How can one binder satisfy both a greasy surface and a charged one? This site, on an ArsR family transcriptional regulator from Staphylothermus, sets hydrophobic helix faces beside a loop bearing arginine and lysine, with glutamates nearby. Nonpolar groups need covering, while charged groups that lose their water need new partners.

Target: MDIRRVLESENDPDKLLGDILRVLAMYRKLWVSEIISEIASLRKTLGEEEVGEEQVREALYKLMNENIVVGDRRTRTTFRGSVEEYLVELNITSDLANLINRDERLRKYLTEKYEALKQLSEK

Starting nanobody: DVQLVESGGGLVQPGGSLRLSCAASGDISSINFTGWYRQAPGKQRELVATILYFGITLYADSVKGRFTISRDNAKNTVYLQMNSLRPEDTAVYYCNAADFETASATQDYWGQGTLVTVSS

Here is the predicted structure of the unmutated complex.
């Protein structure tokens, strides 16, 4: 998988692969359900159409199969009880870090999300 | 727990420069966001600049081109180089570290603040 092509793409499915990398770059680790939620937030924040949960899972498993992201299966406690879920993180390389650092789409999302987080913390 | 201590504030004339330092008591290289906020009297605290653990930097529009954020991981220190200072930059500047282990497990650490006064 060509990471530069994925991060530069304006069209799904490559855009979705890139967006998973973007949300994982904001956090050290995300549960699969959190990745799905963050993708929805990213698309909404940027005024774009939603992506189906199944599409996100398929893209995520592709990234895991290619060792671009690493999944650790763990038990998670939720309000409905304990469930098994992958906790996912980027497999960081110098090339990936450099590409993410220059990524305009992530910079725009971070700017808008960071302002929202700031407003909440000021209460 | 991470403790943050700011230094480098003071009184400076318009057009002058200051360099703020934020020394951390723990390893900040993996903390998601480390950076600077400021609060002028009677105003809300606002983002000045932040740096992510990858090294991506974000700046408020009001400081772009004048301020530079940097990080020295060996010293666990974040710096804010402030050039071409203006009276509207007068504020208490706070160091912040936002650690997002996951989206549902977050912690904020704040310094005490250092006063920057820009006046003729």
């Amino acid at each position: 998988m060509d990471i530069r092509r994925v991060l530069e793409s304006e069209n799904d499915p490559d855009k979705l692969l890139g967006d998973i990398l973007r949300v994982l770059a904001m956090y050290r680790k995300l549960w699969v359900s959190e990745i799905i939620s963050e993708i929805a937030s990213l698309r909404k924040t940027l005024g774009e159409e939603e992506v189906g949960e199944e599409q996100v899972r398929e893209a995520l498993y592709k990234l895991m199969n290619e060792n671009i992201v690493v999944g650790d299966r763990r038990t998670r406690t939720t309000f409905r009880g304990s469930v098994e879920e992958y906790l996912v993180e980027l497999n960081i390389t110098s090339d990936l870090a450099n590409l993410i650092n220059r990524d305009e789409r992530l910079r725009k999302y971070l700017t808008e999300k960071y302002e929202a987080l700031k407003q909440l913390s000021e209460k | 727990d991470v403790q943050l201590v700011e230094s480098g504030g003071g009184l400076v004339q318009p057009g002058g420069s200051l360099r703020l330092s934020c020394a951390a008591s723990g390893d900040i290289s993996s903390i998601n966001f480390t950076g600077w906020y400021r609060q002028a009297p009677g105003k809300q605290r606002e983002l000045v600049a932040t740096i992510l653990y990858f090294g991506i930097t974000l700046y408020a529009d009001s400081v772009k081109g004048r301020f530079t954020i940097s990080r020295d991981n060996a010293k666990n220190t974040v710096y804010l180089q402030m050039n071409s200072l203006r009276p509207e930059d007068t504020a208490v500047y706070y160091c912040n570290a936002a650690d997002f282990e996951t989206a549902s497990a977050t912690q904020d650490y704040w310094g005490q603040g250092t006063l920057v006064t820009v006046s003729s």

All structures and changes in binding here come from computer modelling, with nothing measured at the bench. Numbering runs sequentially along each chain, not by an antibody scheme, and replacement positions always refer to the binder.

At the start, the binder's CDR2 lies against the helices, with F54 among the target's A25, L90, I92, A97 and I100. Its CDR3 meets the target's Y27, R28, K29 and E34.

What happens if the first trial changes L to F at position 52 and L to I at position 58, both in CDR2?

Prediction: The pair is predicted to strengthen binding greatly, and becomes the best design so far. Both leucines rested on the target's L110. Now F52 also reaches the target's A25 and M26, while I58 adds T111. In CDR1, the binder's S30 gains hydrogen bonds to the target's R28, though F54 loses touch with L90. Fuller coverage of the nonpolar surface is a plausible reason, but neither replacement can claim the gain alone.

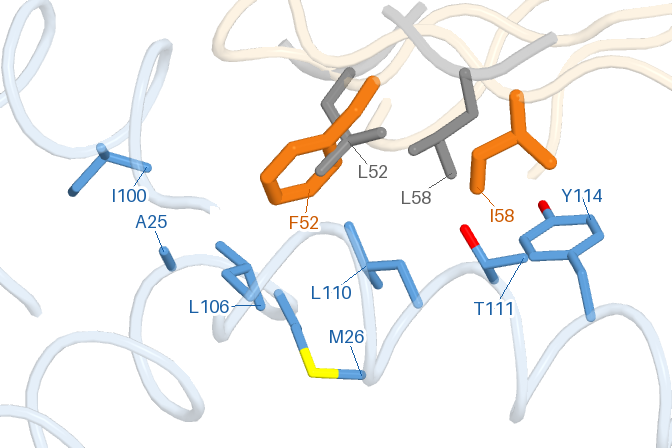
L to F at position 52 and L to I at position 58, with old side chains gray, new ones orange, and target residues including A25, M26, L110 and T111 blue. Dashes in these pictures mark polar contacts in a single prediction; the description keeps to bonds found in a majority of the models.

What about N to D at position 32, in CDR1, with G to N at position 55, in CDR2?

Prediction: Binding is predicted to weaken sharply. The binder's N32 hydrogen-bonded to the backbone of the target's M26, whereas D32 only grazes R28. G55 brushed the target's N101, but N55 finds no lasting partner, and the binder shifts. Aspartate lacks asparagine's side-chain hydrogen donor, which may explain the missing bond.

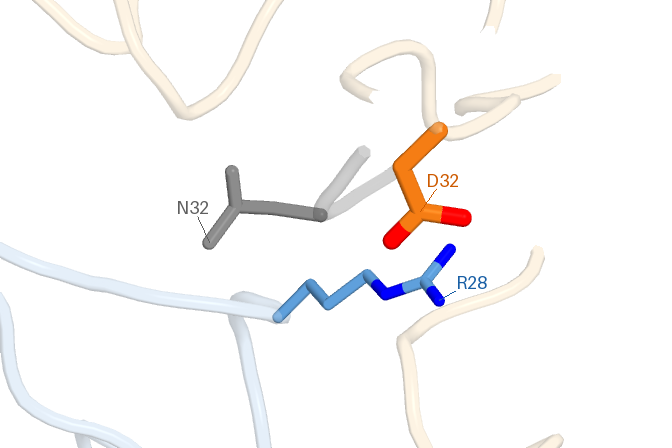
N to D at position 32 near the target's R28, with the old binder overlaid on the new pose.

How does CDR3 respond to F to D at position 100 and E to Y at position 101?

Prediction: This combination is predicted to weaken binding greatly. The binder's D100 forms salt bridges with the target's R28 and K29, but gives up the packing on Y27 and the backbone bond to R28 that F100 had. Y101 scarcely meets the target, losing the salt bridge to R28 and the backbone bonds to R28 and K29 made by E101. New charge pairs apparently cannot repay those losses.

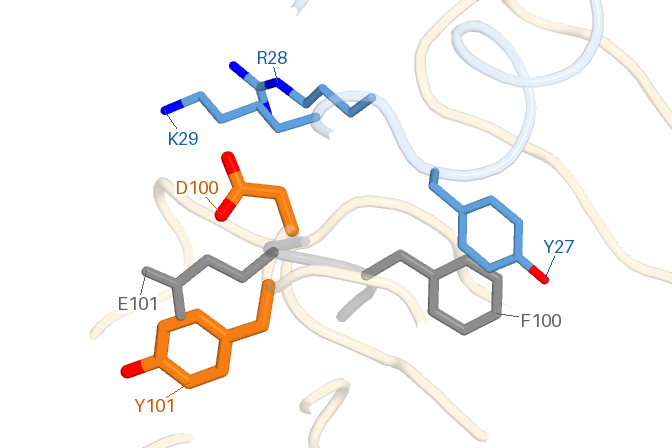
F to D at position 100 and E to Y at position 101 by the target's Y27, R28 and K29, with the old binder overlaid on the new pose.

What follows from F to V at position 33, in CDR1, and I to F at position 58?

Prediction: A large weakening of binding is predicted. The binder's F33 lay against the target's L110 and Y114, and valine seems too short to reach either. F58 keeps isoleucine's partners, the target's L110 and T111. Elsewhere, the binder's S30 releases R28 and its F52 leaves A25.

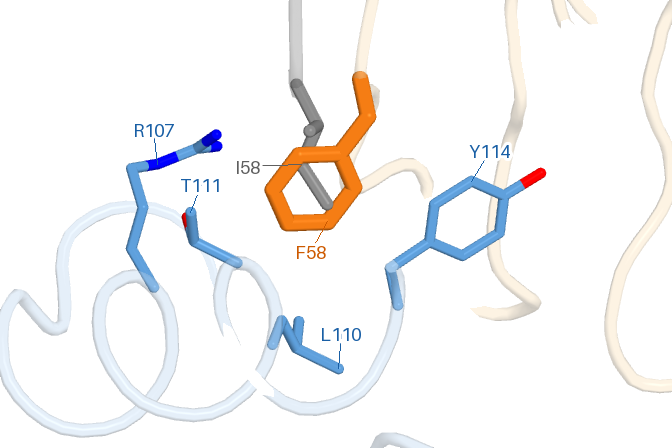
I to F at position 58 beside the target's R107, L110, T111 and Y114.

Further along CDR3, what of A to Y at position 103 and S to K at position 104?

Prediction: These replacements are predicted to weaken binding substantially. The binder's A103 sat against the target's Y27 and E34; tyrosine keeps E34 and hydrogen-bonds to S37, but leaves Y27 as the pose moves. The binder's S104 hydrogen-bonded to E34 through both backbone and side chain, while K104 holds nothing steadily. An opposite charge nearby does not guarantee a salt bridge.

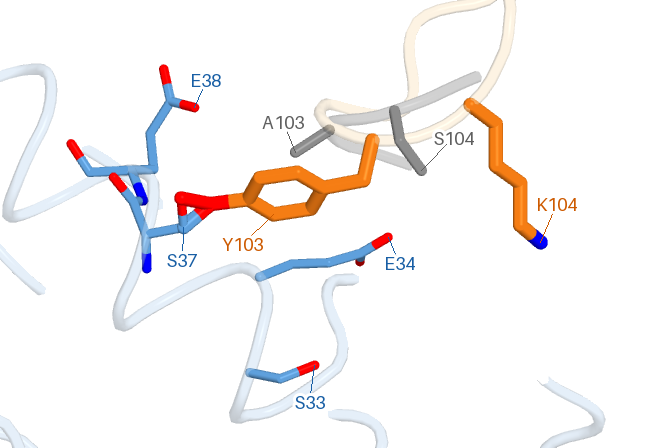
A to Y at position 103 and S to K at position 104 near the target's E34 and S37, with the old binder overlaid on the new pose.

Suppose A to Y at position 103 comes instead with Y to W at position 53, in CDR2?

Prediction: Here too, binding is predicted to weaken greatly. Where the binder's Y53 had no stable contact, W53 packs on the target's A25 and R28 and hydrogen-bonds to the backbone of A25 and M26. Y103 adds the target's S37 and E38 to alanine's partners. Yet the binder moves, parting its S30 from R28 and its F33 from L110. The larger rings may win their contacts at the expense of the overall fit.

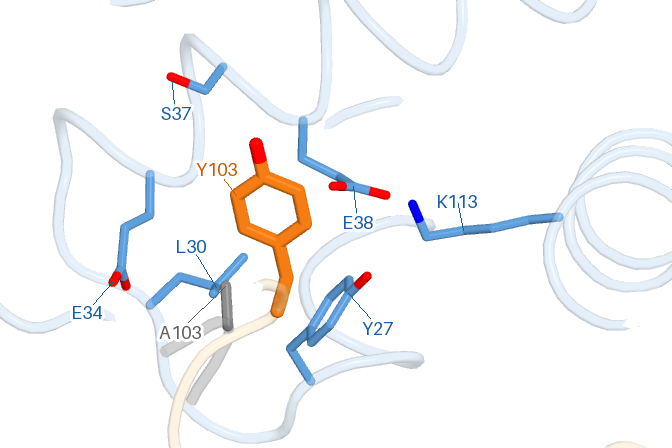
A to Y at position 103 among the target's Y27, E34, S37 and E38.

What do G to H at position 55 and S to N at position 104 do?

Prediction: They are predicted to weaken binding markedly. No reliable pose emerges, so the new contacts are unknown. Previously, G55 skimmed the target's N101 and S104 bonded to its E34. Both new residues need more room, but crowding is only a guess.

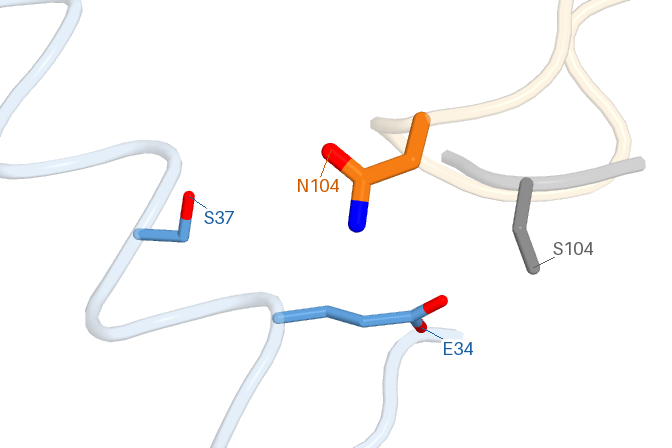
S to N at position 104, shown with the target's E34 and S37.

Now consider I to V at position 58 and, in CDR3, D to N at position 99. What changes?

Prediction: Binding is predicted to weaken a great deal. One carbon shorter, the binder's V58 loses the target's L110 and hardly reaches T111. Neutral N99 loses the salt bridge that D99 made with the target's R28. Either small chemical change could account for the drop.

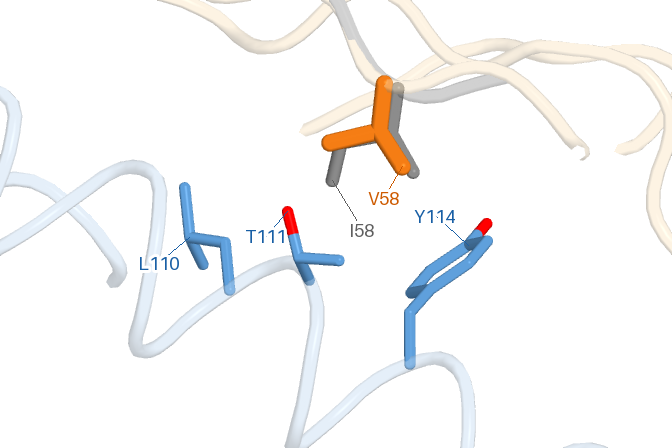
I to V at position 58 near the target's L110, T111 and Y114.

And Y to L at position 53 with F to L at position 100?

Prediction: This trial is predicted to strengthen binding, and its four accumulated replacements now define the best design so far. Position 53 has no regular target contact before or after. The binder's L100, like F100, packs on the target's Y27 and makes a backbone bond with R28. Leucine evidently can do the ring's job here, but the unchanged contacts do not explain the gain.

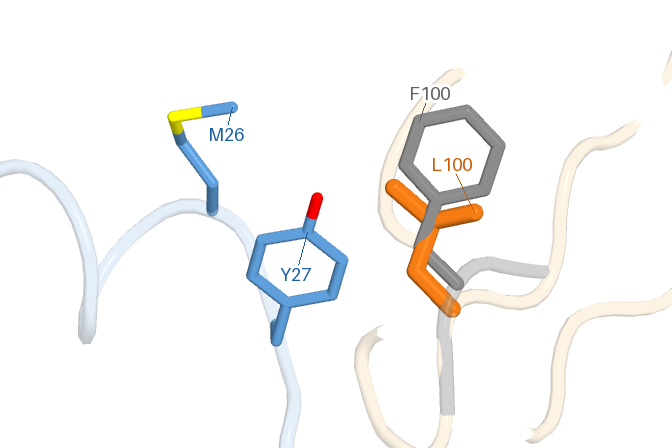
F to L at position 100 beside the target's M26 and Y27.

What comes of F to A at position 54 with I to F at position 58?

Prediction: The predicted result is much weaker binding. The binder's F54 nestled among the target's A25, I92, A97 and I100, with a backbone bond to N101; alanine makes only glancing contacts. F58 keeps the target's L110 but trades T111 for L117. The binder shifts, and its F52 leaves A25 and M26. Emptying a hydrophobic pocket is a likely cost.

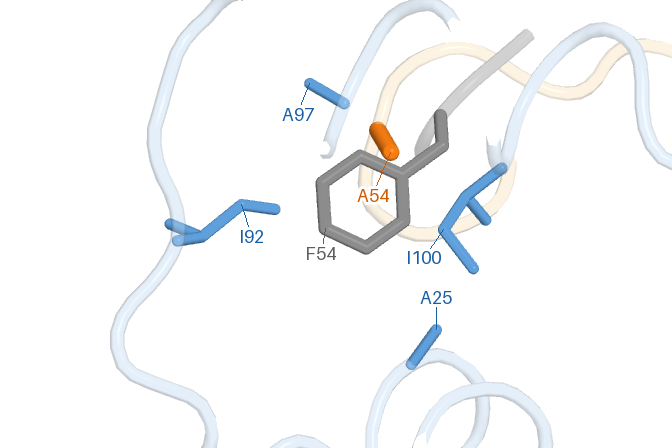
F to A at position 54 amid the target's A25, I92, A97 and I100.

How does the design take L to I at position 100 and A to G at position 103?

Prediction: Binding is predicted to weaken severely. The model cannot place this variant with confidence. Both original residues packed on the target's Y27 and made backbone bonds, L100 to R28 and A103 to E34. Isoleucine's branching near the backbone or glycine's flexibility might unsettle CDR3, though no contacts are available to tell.

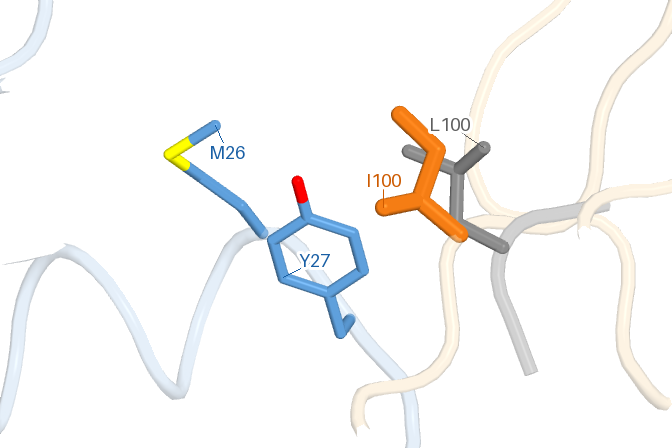
L to I at position 100 by the target's M26 and Y27, with the variant overlaid on the earlier design's pose.

What if I to F at position 58 accompanies A to H at position 98, in CDR3?

Prediction: The pair is predicted to weaken binding. Neither residue at position 98 steadily touches the target. F58 retains the target's L110 and exchanges T111 for R107 and L117. In the shifted pose, the binder's framework L47 moves from the target's Y114 to A116 and L120, and its E101 loses the salt bridge to R28. The new packing seems not to compensate.

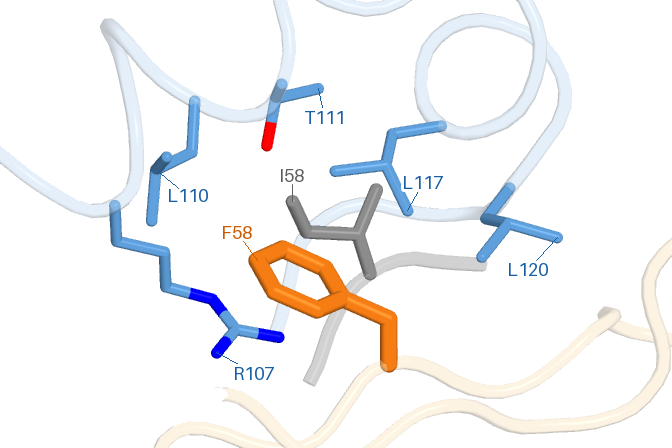
I to F at position 58 with the target's R107, L110, T111 and L117.

What is the effect of E to R at position 101 and Q to S at position 107, both in CDR3?

Prediction: They are predicted to weaken binding by a wide margin. The binder's E101 paired with the target's R28 and backbone-bonded to K29, whereas R101 merely lies against Y27. Position 107 stays out of steady contact. The pose changes, and the binder's F33 and F52 lose packing. A positive charge probably suits this basic loop poorly.

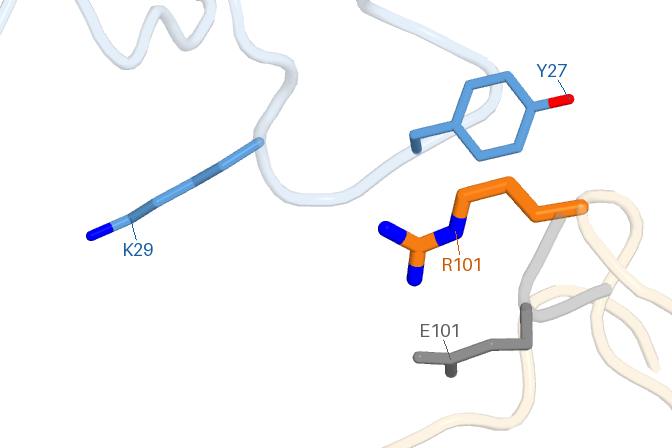
E to R at position 101 near the target's Y27 and K29, with the old binder overlaid on the new pose.

And when E to R at position 101 is combined with I to F at position 58?

Prediction: Binding is predicted to weaken, though less steeply. The binder's R101 again gives up the target's R28 and K29, but now packs on Y27 and L30 and forms a salt bridge with E34. F58 adds the target's Y114 to L110 and T111. The new bridge may offset some of the loss, but the binder shifts and its N32 lets go of M26.

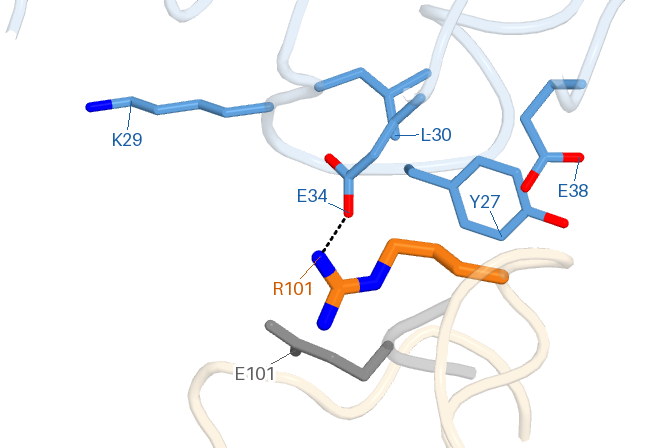
E to R at position 101 among the target's Y27, K29, L30 and E34, with the old binder overlaid on the new pose.

What about I to T at position 28, in CDR1, alongside I to F at position 58?

Prediction: This trial is predicted to weaken binding greatly. The binder's I28 had no persistent target contact, while I58 rested on the target's L110 and T111. The variant yields no trustworthy pose, so contacts cannot explain the outcome.

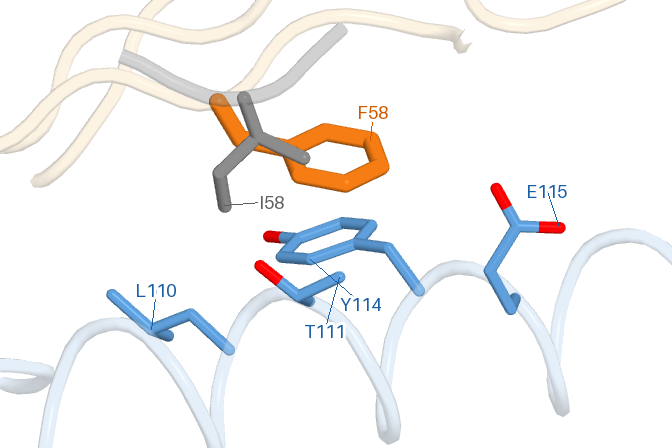
I to F at position 58, shown with the target's L110, T111 and Y114.

What happens with F to A at position 54 and Q to S at position 107?

Prediction: Binding is predicted to weaken sharply. The binder's A54 abandons the pocket that phenylalanine filled and just brushes the target's N101, while I58 loses T111. Position 107 makes no steady contact either way, so the missing ring is the likelier cause, although this trial does not isolate it.

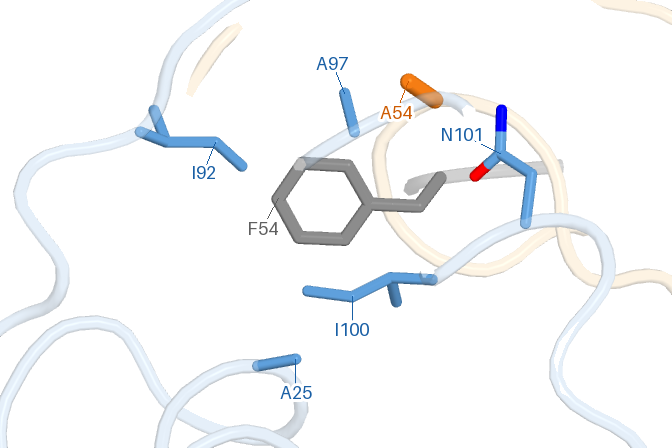
F to A at position 54 beside the target's A25, I92, A97, I100 and N101.

The overall best design carries L to F at position 52, Y to L at position 53, L to I at position 58 and F to L at position 100. Its interface is modelled with confidence, and it is predicted to bind far more strongly than the starting nanobody.

Final sequence: DVQLVESGGGLVQPGGSLRLSCAASGDISSINFTGWYRQAPGKQRELVATIFLFGITIYADSVKGRFTISRDNAKNTVYLQMNSLRPEDTAVYYCNAADLETASATQDYWGQGTLVTVSS

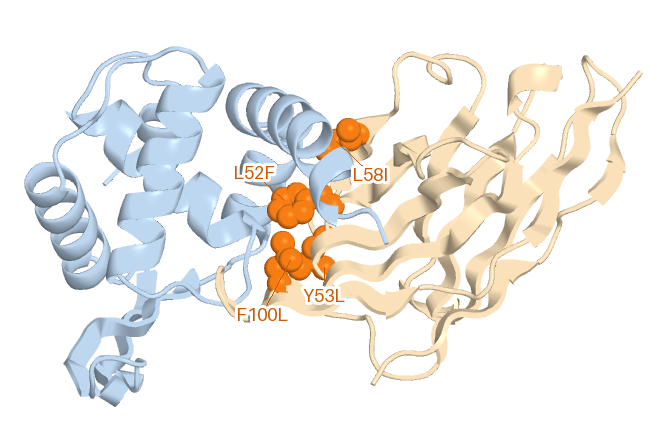
The whole final complex, with the target pale blue, the binder pale orange and the side chains that differ from the start as orange spheres.

So what does this target want? Replacements came in pairs, so lessons about single positions remain inferences. On the helices, the predictions favor hydrophobic coverage: the binder's F54 in the pocket of A25, I92, A97 and I100, its F52 spanning A25, M26 and L110, its F33 on L110 and Y114, and its I58 on L110 and T111.

Along the target's charged loop, they favor acidic binder residues at 99 and 101 facing R28, leucine at 100 against Y27, and hydrogen bonds from the binder's S30 to R28 and N32 to M26. Beside the target's E34, they favor the binder's small A103 and S104.

The predictions argue against shrinking positions 33, 54 or 58, removing the negative charge at 99 or 101, and adding bulk at 55, 103 or 104. No variant with phenylalanine at 58 comes out ahead either. Above all, they discourage new contacts that come at the price of the existing fit.